# Designing a minibinder for methionine–tRNA ligase

The target, from methionine–tRNA ligase of a candidate-phylum bacterium: MEFKPEITLKDFEKLDIRVATVLEASVVEGSDKLIRLVFDLGNGVKRQILTGMAKWYSPLDCIGKQTLILANLAPRKMMGLFSEGMLLSVGSDNNSKPILILLEDKVENGEEVH

The starting binder, 74 residues long: SNFPSPKSKEELEELFEEFKRLVAESGGKLSAEEVKEAWDIFLGYYEKNLSEEVEEMLDYIEELLRAARAREAQ

The binder's second helix lies against the target's loop residues Asp32, Lys33 and Leu34 and reaches toward Asp93. Its third helix runs past the target's Arg76, Met78 and Met79. All structures here are computed, and every effect on binding is a prediction rather than a measurement. Each round is compared with the template, the best design so far.

## Round 1: Y46D

The binder's Tyr46 rests against the target's Arg76. Does Y46D make binding tighter or looser?

Looser, by prediction, and the variant finds no reliable placement. Aspartate could in principle pair with arginine, but apparently cannot replace the broad surface of a ring.

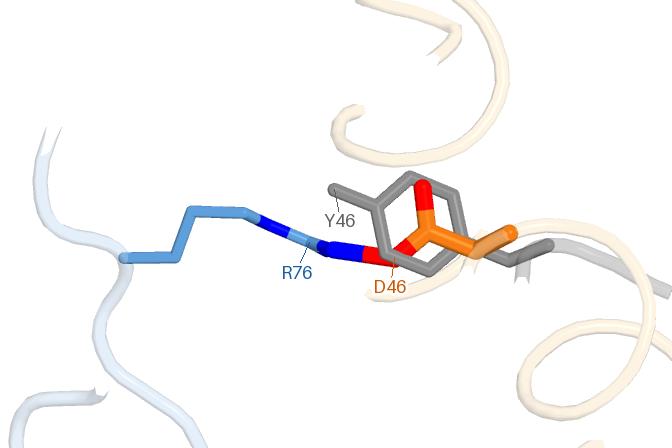
Y46D beside the target's Arg76, with the old side chain gray, the new one orange and target residues blue. These views use one predicted model apiece and draw its polar contacts as dashes; the discussion ignores those that don't recur across predictions.

## Round 2: E55R

The binder's Glu55 also lies against the target's Arg76. True or false: E55R binds less tightly than the template?

True, as modelled, and its position becomes uncertain. The two arginines probably repel. The starting design remains the template.

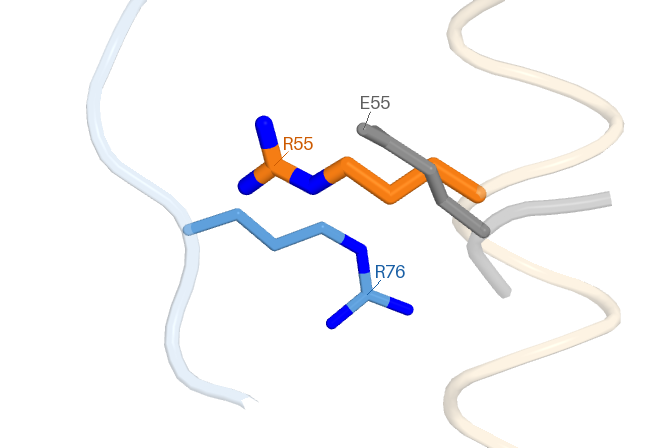
E55R near the target's Arg76.

## Round 3: L22R and K48R

The binder's Leu22, in the first helix, has no steady target contact. Its Lys48 lies along the target's Gly91, Ser92 and Asp93, hydrogen-bonding to the Asp93 backbone. Would L22R with K48R impair recognition?

No, predicted recognition improves, and both enter the template. Arg48 keeps that bond and adds one to the target's Ser96 backbone, as suits a side chain with several hydrogen-bond donors. Arg22 makes no lasting contact, though its contribution is not tested separately.

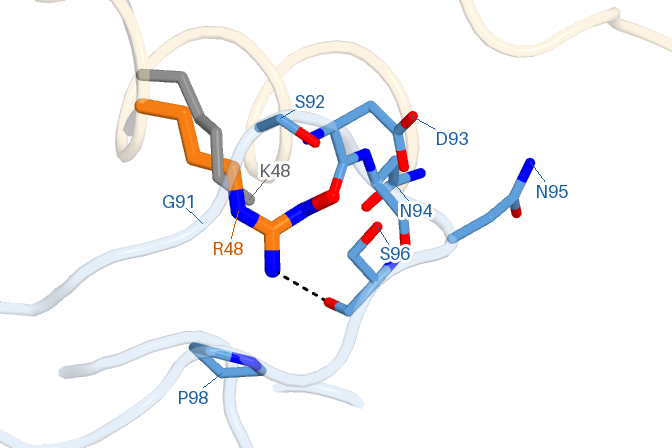
K48R beside the target's loop, including Gly91, Asp93 and Ser96.

## Round 4: W39Y and E55A

The binder's Trp39 covers the target's Leu34, Met78 and Met79, while its Glu55 now forms a salt bridge with the target's Arg76. Do W39Y and E55A push affinity up or down?

Down, in the prediction, so neither is kept. Tyr39 reaches only Met79, and Ala55 trades the salt bridge for a backbone hydrogen bond to Arg76. The smaller ring may cover this hydrophobic patch less well.

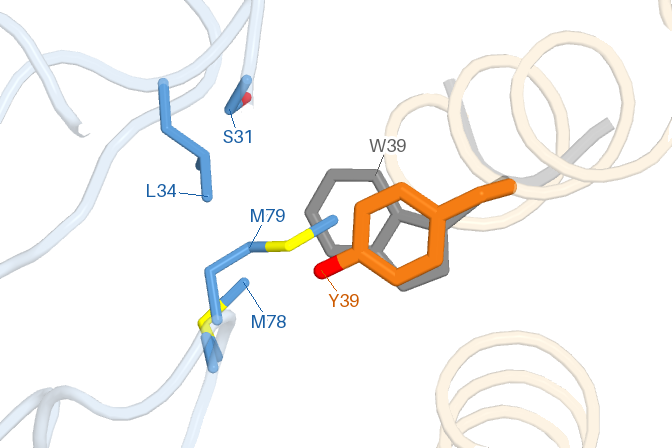
W39Y with the target's Ser31, Leu34, Met78 and Met79.

## Round 5: L43F, R48M and L50N

The binder's Leu43 sits against the target's Lys33 and Leu34, Arg48 bonds to the target's loop backbone, and Leu50 meets the target's Met86. Does the L43F, R48M, L50N variant outperform the template?

No, it is predicted to bind far worse, with no dependable arrangement. Methionine lacks arginine's donors, asparagine makes a greasy contact polar, and phenylalanine may crowd the interface. Any could be responsible.

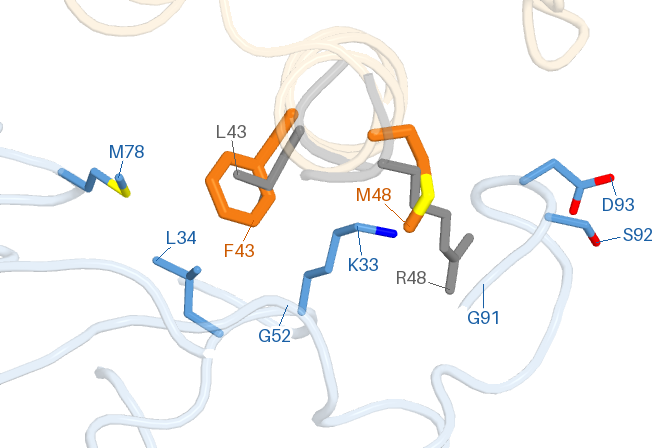
R48M and L43F with the target's Lys33, Leu34, Gly91 and Asp93.

## Round 6: S5E, L43V and G44D

The binder's Ser5 hydrogen-bonds to the target's Asn95, Leu43 contacts the target's Lys33 and Leu34, and Gly44 grazes the target's Lys33 and Asn94. Do S5E, L43V and G44D tighten or loosen binding?

They loosen it, as computed, and are dropped. Asp44 gains a salt bridge to Lys33, but Glu5 loses the hydrogen bond and Val43 shifts to the target's Met78. The losses seem to outweigh the gain.

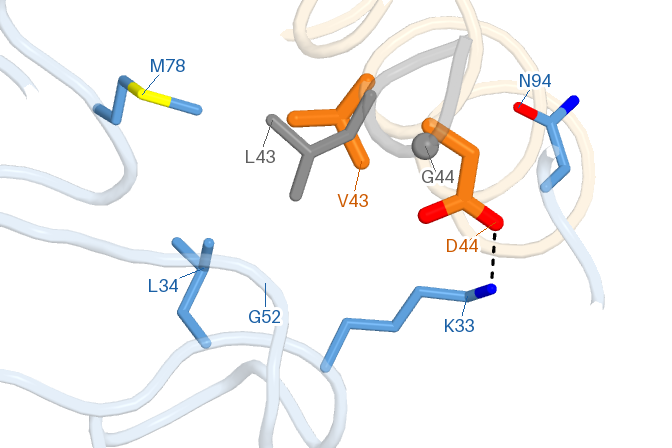
L43V and G44D near the target's Lys33, Leu34, Met78 and Asn94.

## Round 7: D40T, L50F and E55M

The binder's Asp40 touches the target's Lys33, close to the like-charged Asp32. Its Leu50 and Glu55 meet the target's Met86 and Arg76, respectively. True or false: D40T, L50F and E55M together weaken binding?

True, and the predicted loss is large, leaving no trustworthy placement. Removing two acids near positive target residues may outweigh any relief from repulsion, or Phe50 may fit poorly.

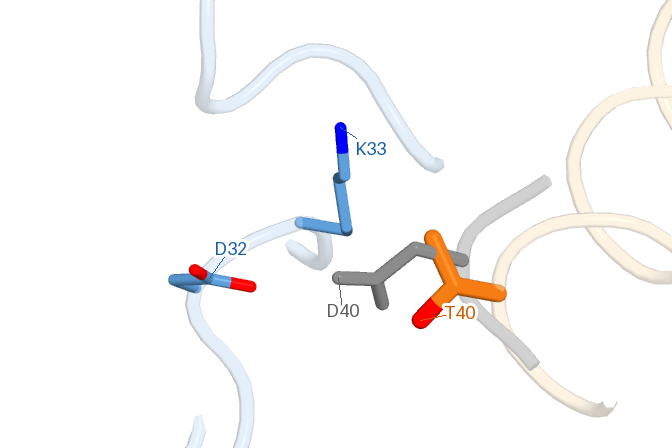
D40T beside the target's Asp32 and Lys33.

## Round 8: I41L, L50M and L65V

The binder's Ile41 brushes the target's Asn94, while Leu50 and Leu65 touch the target's Met86 and Met79, respectively. Would I41L, L50M and L65V impair recognition?

Yes, modelled recognition suffers, and the template stays. Leu41 loses touch, though Met50 adds the target's Leu73 and Val65 its Gly30. Elsewhere, hydrogen bonds to the target's Ser96 and Gly30 backbones disappear, which may cost more than the extra packing supplies.

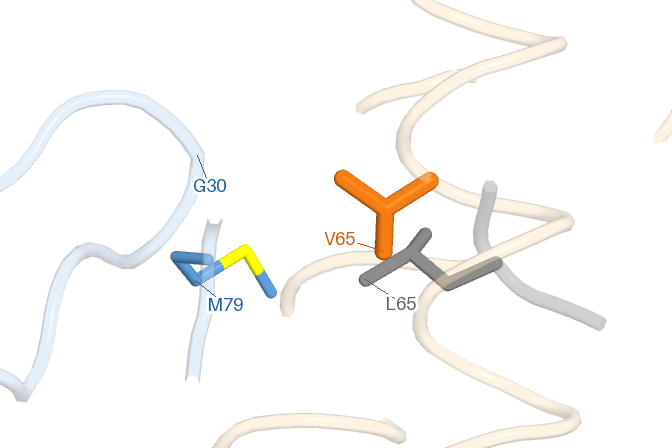
L65V near the target's Gly30 and Met79.

## Round 9: L43E, E55W and E62T

The binder's Leu43 adjoins the target's Lys33 and Leu34, and Glu55 pairs with the target's Arg76. Its Glu62 lies on the target's Met78 and hydrogen-bonds to the Met79 backbone. Which way do L43E, E55W and E62T move affinity?

Sharply down, by prediction, with no settled binding geometry. A charge beside Leu34 could be costly, as could shortening the side chain that reaches Met79.

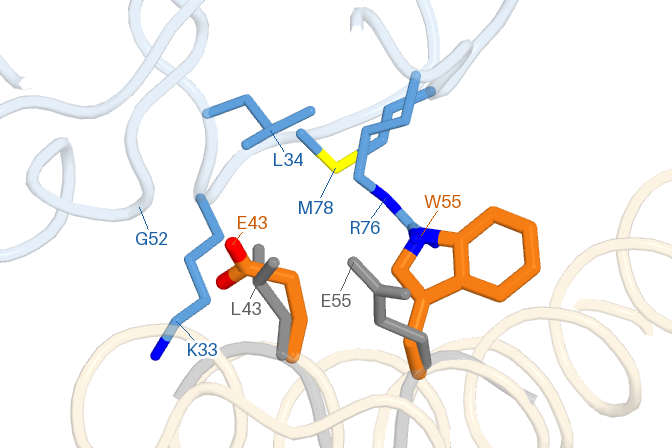
L43E and E55W, overlaid on the template's pose, near the target's Lys33, Leu34 and Arg76.

## Round 10: E62K

Here only the binder's Glu62, with its bond to the target's Met79 backbone, changes. Is E62K an improvement?

No, it is predicted to bind far worse and cannot be placed reliably. Glutamate can accept a hydrogen bond from a backbone amide, whereas lysine cannot. Positive charge may also be unwelcome near the target's Arg76 and Lys77.

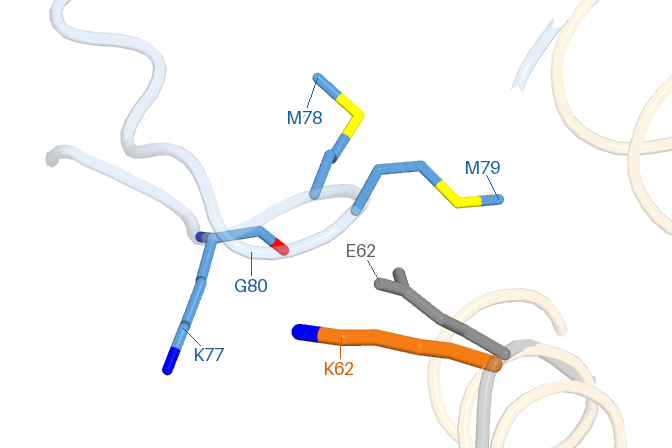
E62K, overlaid on the template's pose, beside the target's Lys77, Met78, Met79 and Gly80.

## Round 11: L43A

L43A trims the binder side chain that meets the target's Lys33 and Leu34. Is the result tighter or looser?

Looser, in the model, so leucine stays. Ala43 only skims the target's Leu34 and Met78, and the binder's Lys36 loses its salt bridge to the target's Asp32. A methyl group seems too small to fill this space.

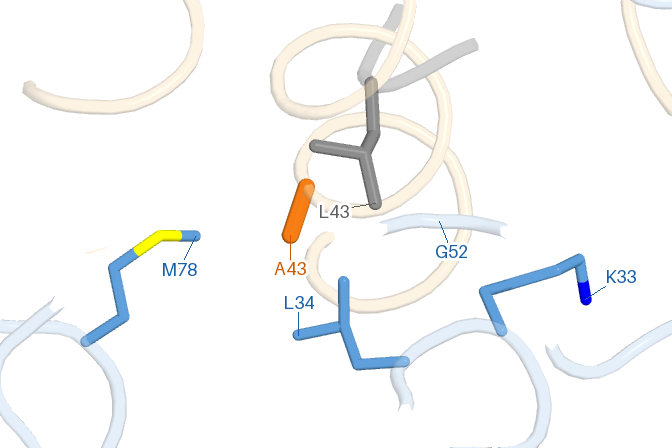
L43A among the target's Lys33, Leu34, Gly52 and Met78.

## Round 12: W39S, E55V and L58V

The binder's Trp39 spans the target's Leu34, Met78 and Met79. Its Glu55 pairs with the target's Arg76, which its Leu58 lightly touches. True or false: W39S, E55V and L58V reduce binding?

True, with a large predicted drop and no convincing placement. Losing the tryptophan's surface is a plausible cause, although two valines may also destabilize the third helix.

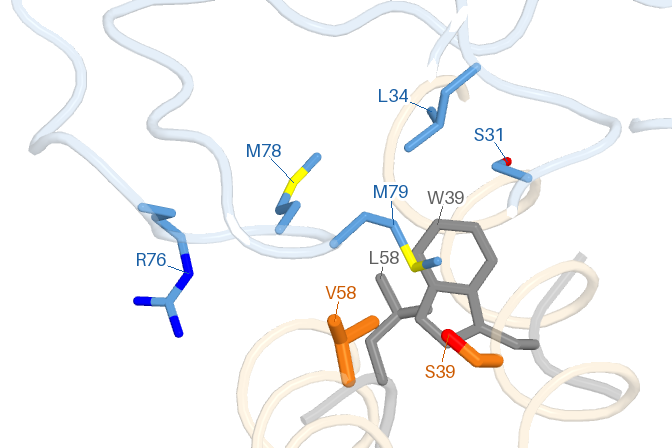
W39S and L58V with the target's Leu34, Arg76, Met78 and Met79.

## Round 13: L43V, E47F and R66L

The binder's Leu43 contacts the target's Lys33 and Leu34. Its Glu47 touches the target's Thr51 and bonds to the Gly52 backbone, while its Arg66 has no stable partner. Would L43V, E47F and R66L impair recognition?

No, computed recognition improves, and all three join the template. Phe47 nestles among the target's Leu34, Leu50, Thr51, Gly52 and Met78. Val43 keeps Lys33, and Leu66 grazes the target's Met79. The ring appears to fill a largely hydrophobic pocket, perhaps with room provided by the smaller valine, but no substitution is isolated.

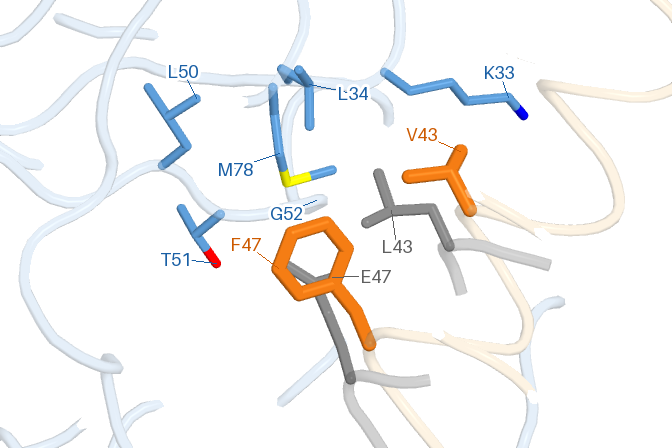
E47F and L43V with the target's Lys33, Leu34, Leu50, Thr51, Gly52 and Met78.

## Round 14: G44D

The binder's Gly44 makes only glancing contact with the target's Asn94. Does G44D alone raise or lower affinity?

It raises predicted affinity and is carried forward. Asp44 lies against the target's Asn94 and Lys33, forming a salt bridge with the lysine that likely explains the gain. The same substitution appeared in round 6, a reminder that a losing combination can contain a useful change.

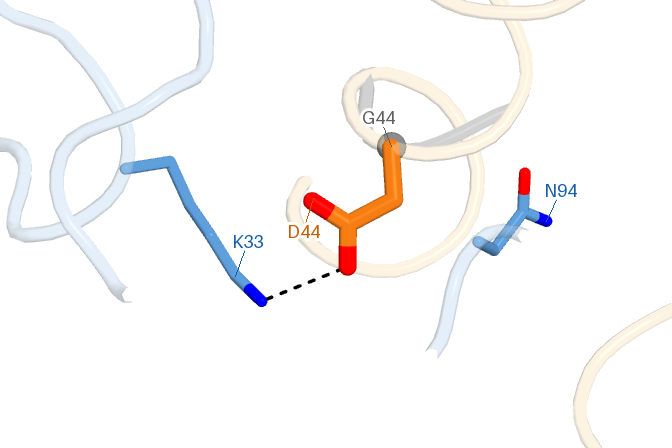
G44D beside the target's Lys33 and Asn94.

## Round 15: D44G and R69M

The binder's Asp44 pairs with the target's Lys33, and its Arg69 hydrogen-bonds to the target's Gly30 backbone. Does D44G with R69M outperform the template?

No, modelled binding is far worse, and both are discarded. Gly44 gives up the salt bridge, while Met69 touches the target's Glu29 and Gly30 without the hydrogen bond. The two polar losses probably add up.

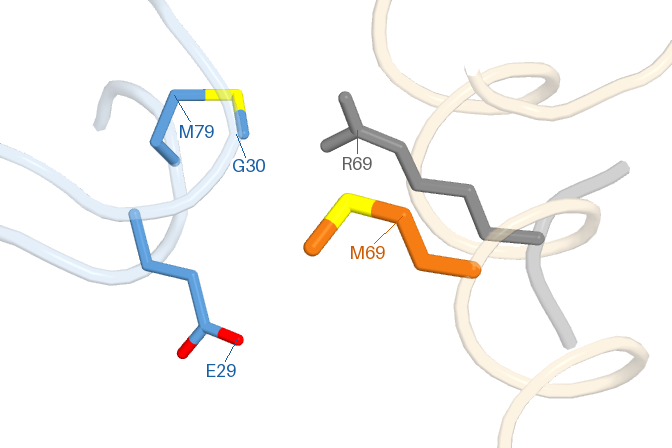
R69M near the target's Glu29, Gly30 and Met79.

## Round 16: K36E, A38V and D44G

The binder's Lys36 and Asp44 form salt bridges with the target's Asp32 and Lys33, respectively, while its Ala38 has no steady contact. Do K36E, A38V and D44G bind more tightly or more loosely?

More loosely, by prediction, so the template is unchanged. Both bridges vanish, Glu36 puts negative charge beside Asp32, and Val38 stays clear of the target. Poorer charge matching is the likely reason.

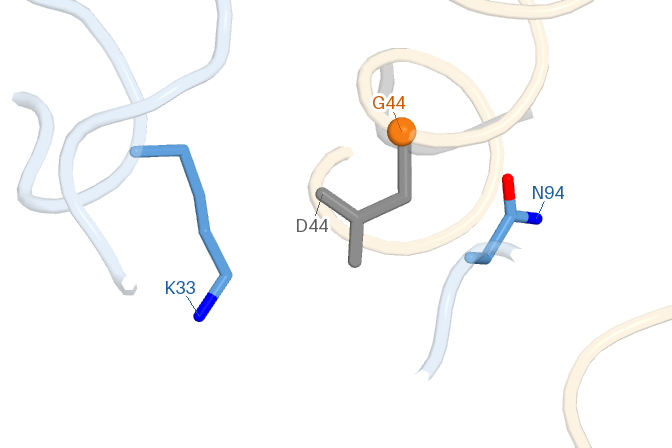
D44G beside the target's Lys33 and Asn94.

## Round 17: L50P, E55A and L65Y

The binder's Leu50, in a loop, touches the target's Met86. Its Glu55 pairs with the target's Arg76, and its Leu65 now just brushes the target's Met79. True or false: L50P, E55A and L65Y weaken binding?

False, predicted binding strengthens, and all three are kept. Tyr65 rests on Met79 and hydrogen-bonds to the target's Gly30 backbone, while the binder's Arg69 switches from Gly30 to a salt bridge with the target's Glu29. Pro50 retains Met86 and may stiffen the loop. Ala55 scarcely reaches Arg76, so that salt bridge seems dispensable here.

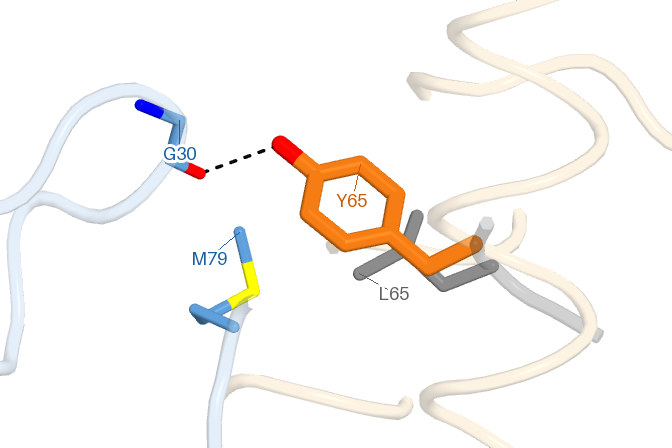
L65Y with the target's Gly30 and Met79.

## The resulting design

The best design overall: SNFPSPKSKEELEELFEEFKRRVAESGGKLSAEEVKEAWDIFVDYYFRNPSEEVAEMLDYIEELYLAARAREAQ

It carries L22R, L43V, G44D, E47F, K48R, L50P, E55A, L65Y and R66L. It is predicted to bind far better than the starting design, through a confidently modelled interface.

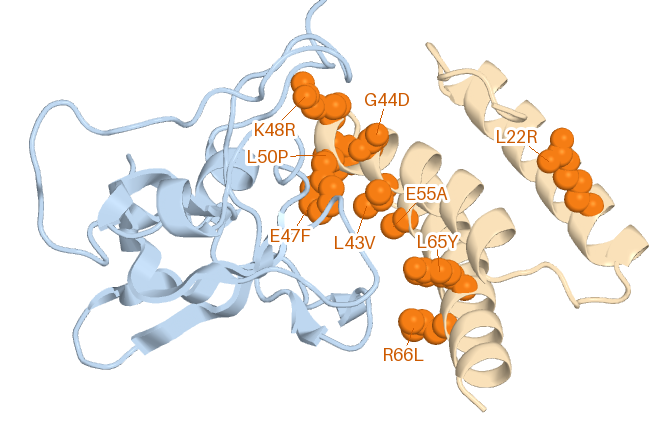
The final complex, with the target pale blue, the binder pale orange and the changed side chains as orange spheres.

## What this target wants

The predictions favor large rings over the target's hydrophobic Leu34, Met78 and Met79 surface: tryptophan at binder position 39, phenylalanine at 47 and tyrosine at 65, whose hydroxyl also reaches the target's backbone. A medium aliphatic side chain suits position 43, with valine succeeding alongside Phe47. The binder's Pro50 and Leu66 supply further nonpolar contacts.

Around this core, the models favor matched charges: binder Lys36 with target Asp32, binder Asp44 with target Lys33, binder Asp59 with target Arg76, and binder Arg69 with target Glu29. The binder's Arg48 and Glu62 hold the target's backbone through hydrogen bonds.

The clearest things to avoid, each predicted to weaken binding by itself, are positive charge at binder positions 55 and 62, aspartate in place of Tyr46, alanine at 43 and glycine at 44. Shrinking Trp39 also looks unfavorable, though that evidence comes only from combined substitutions.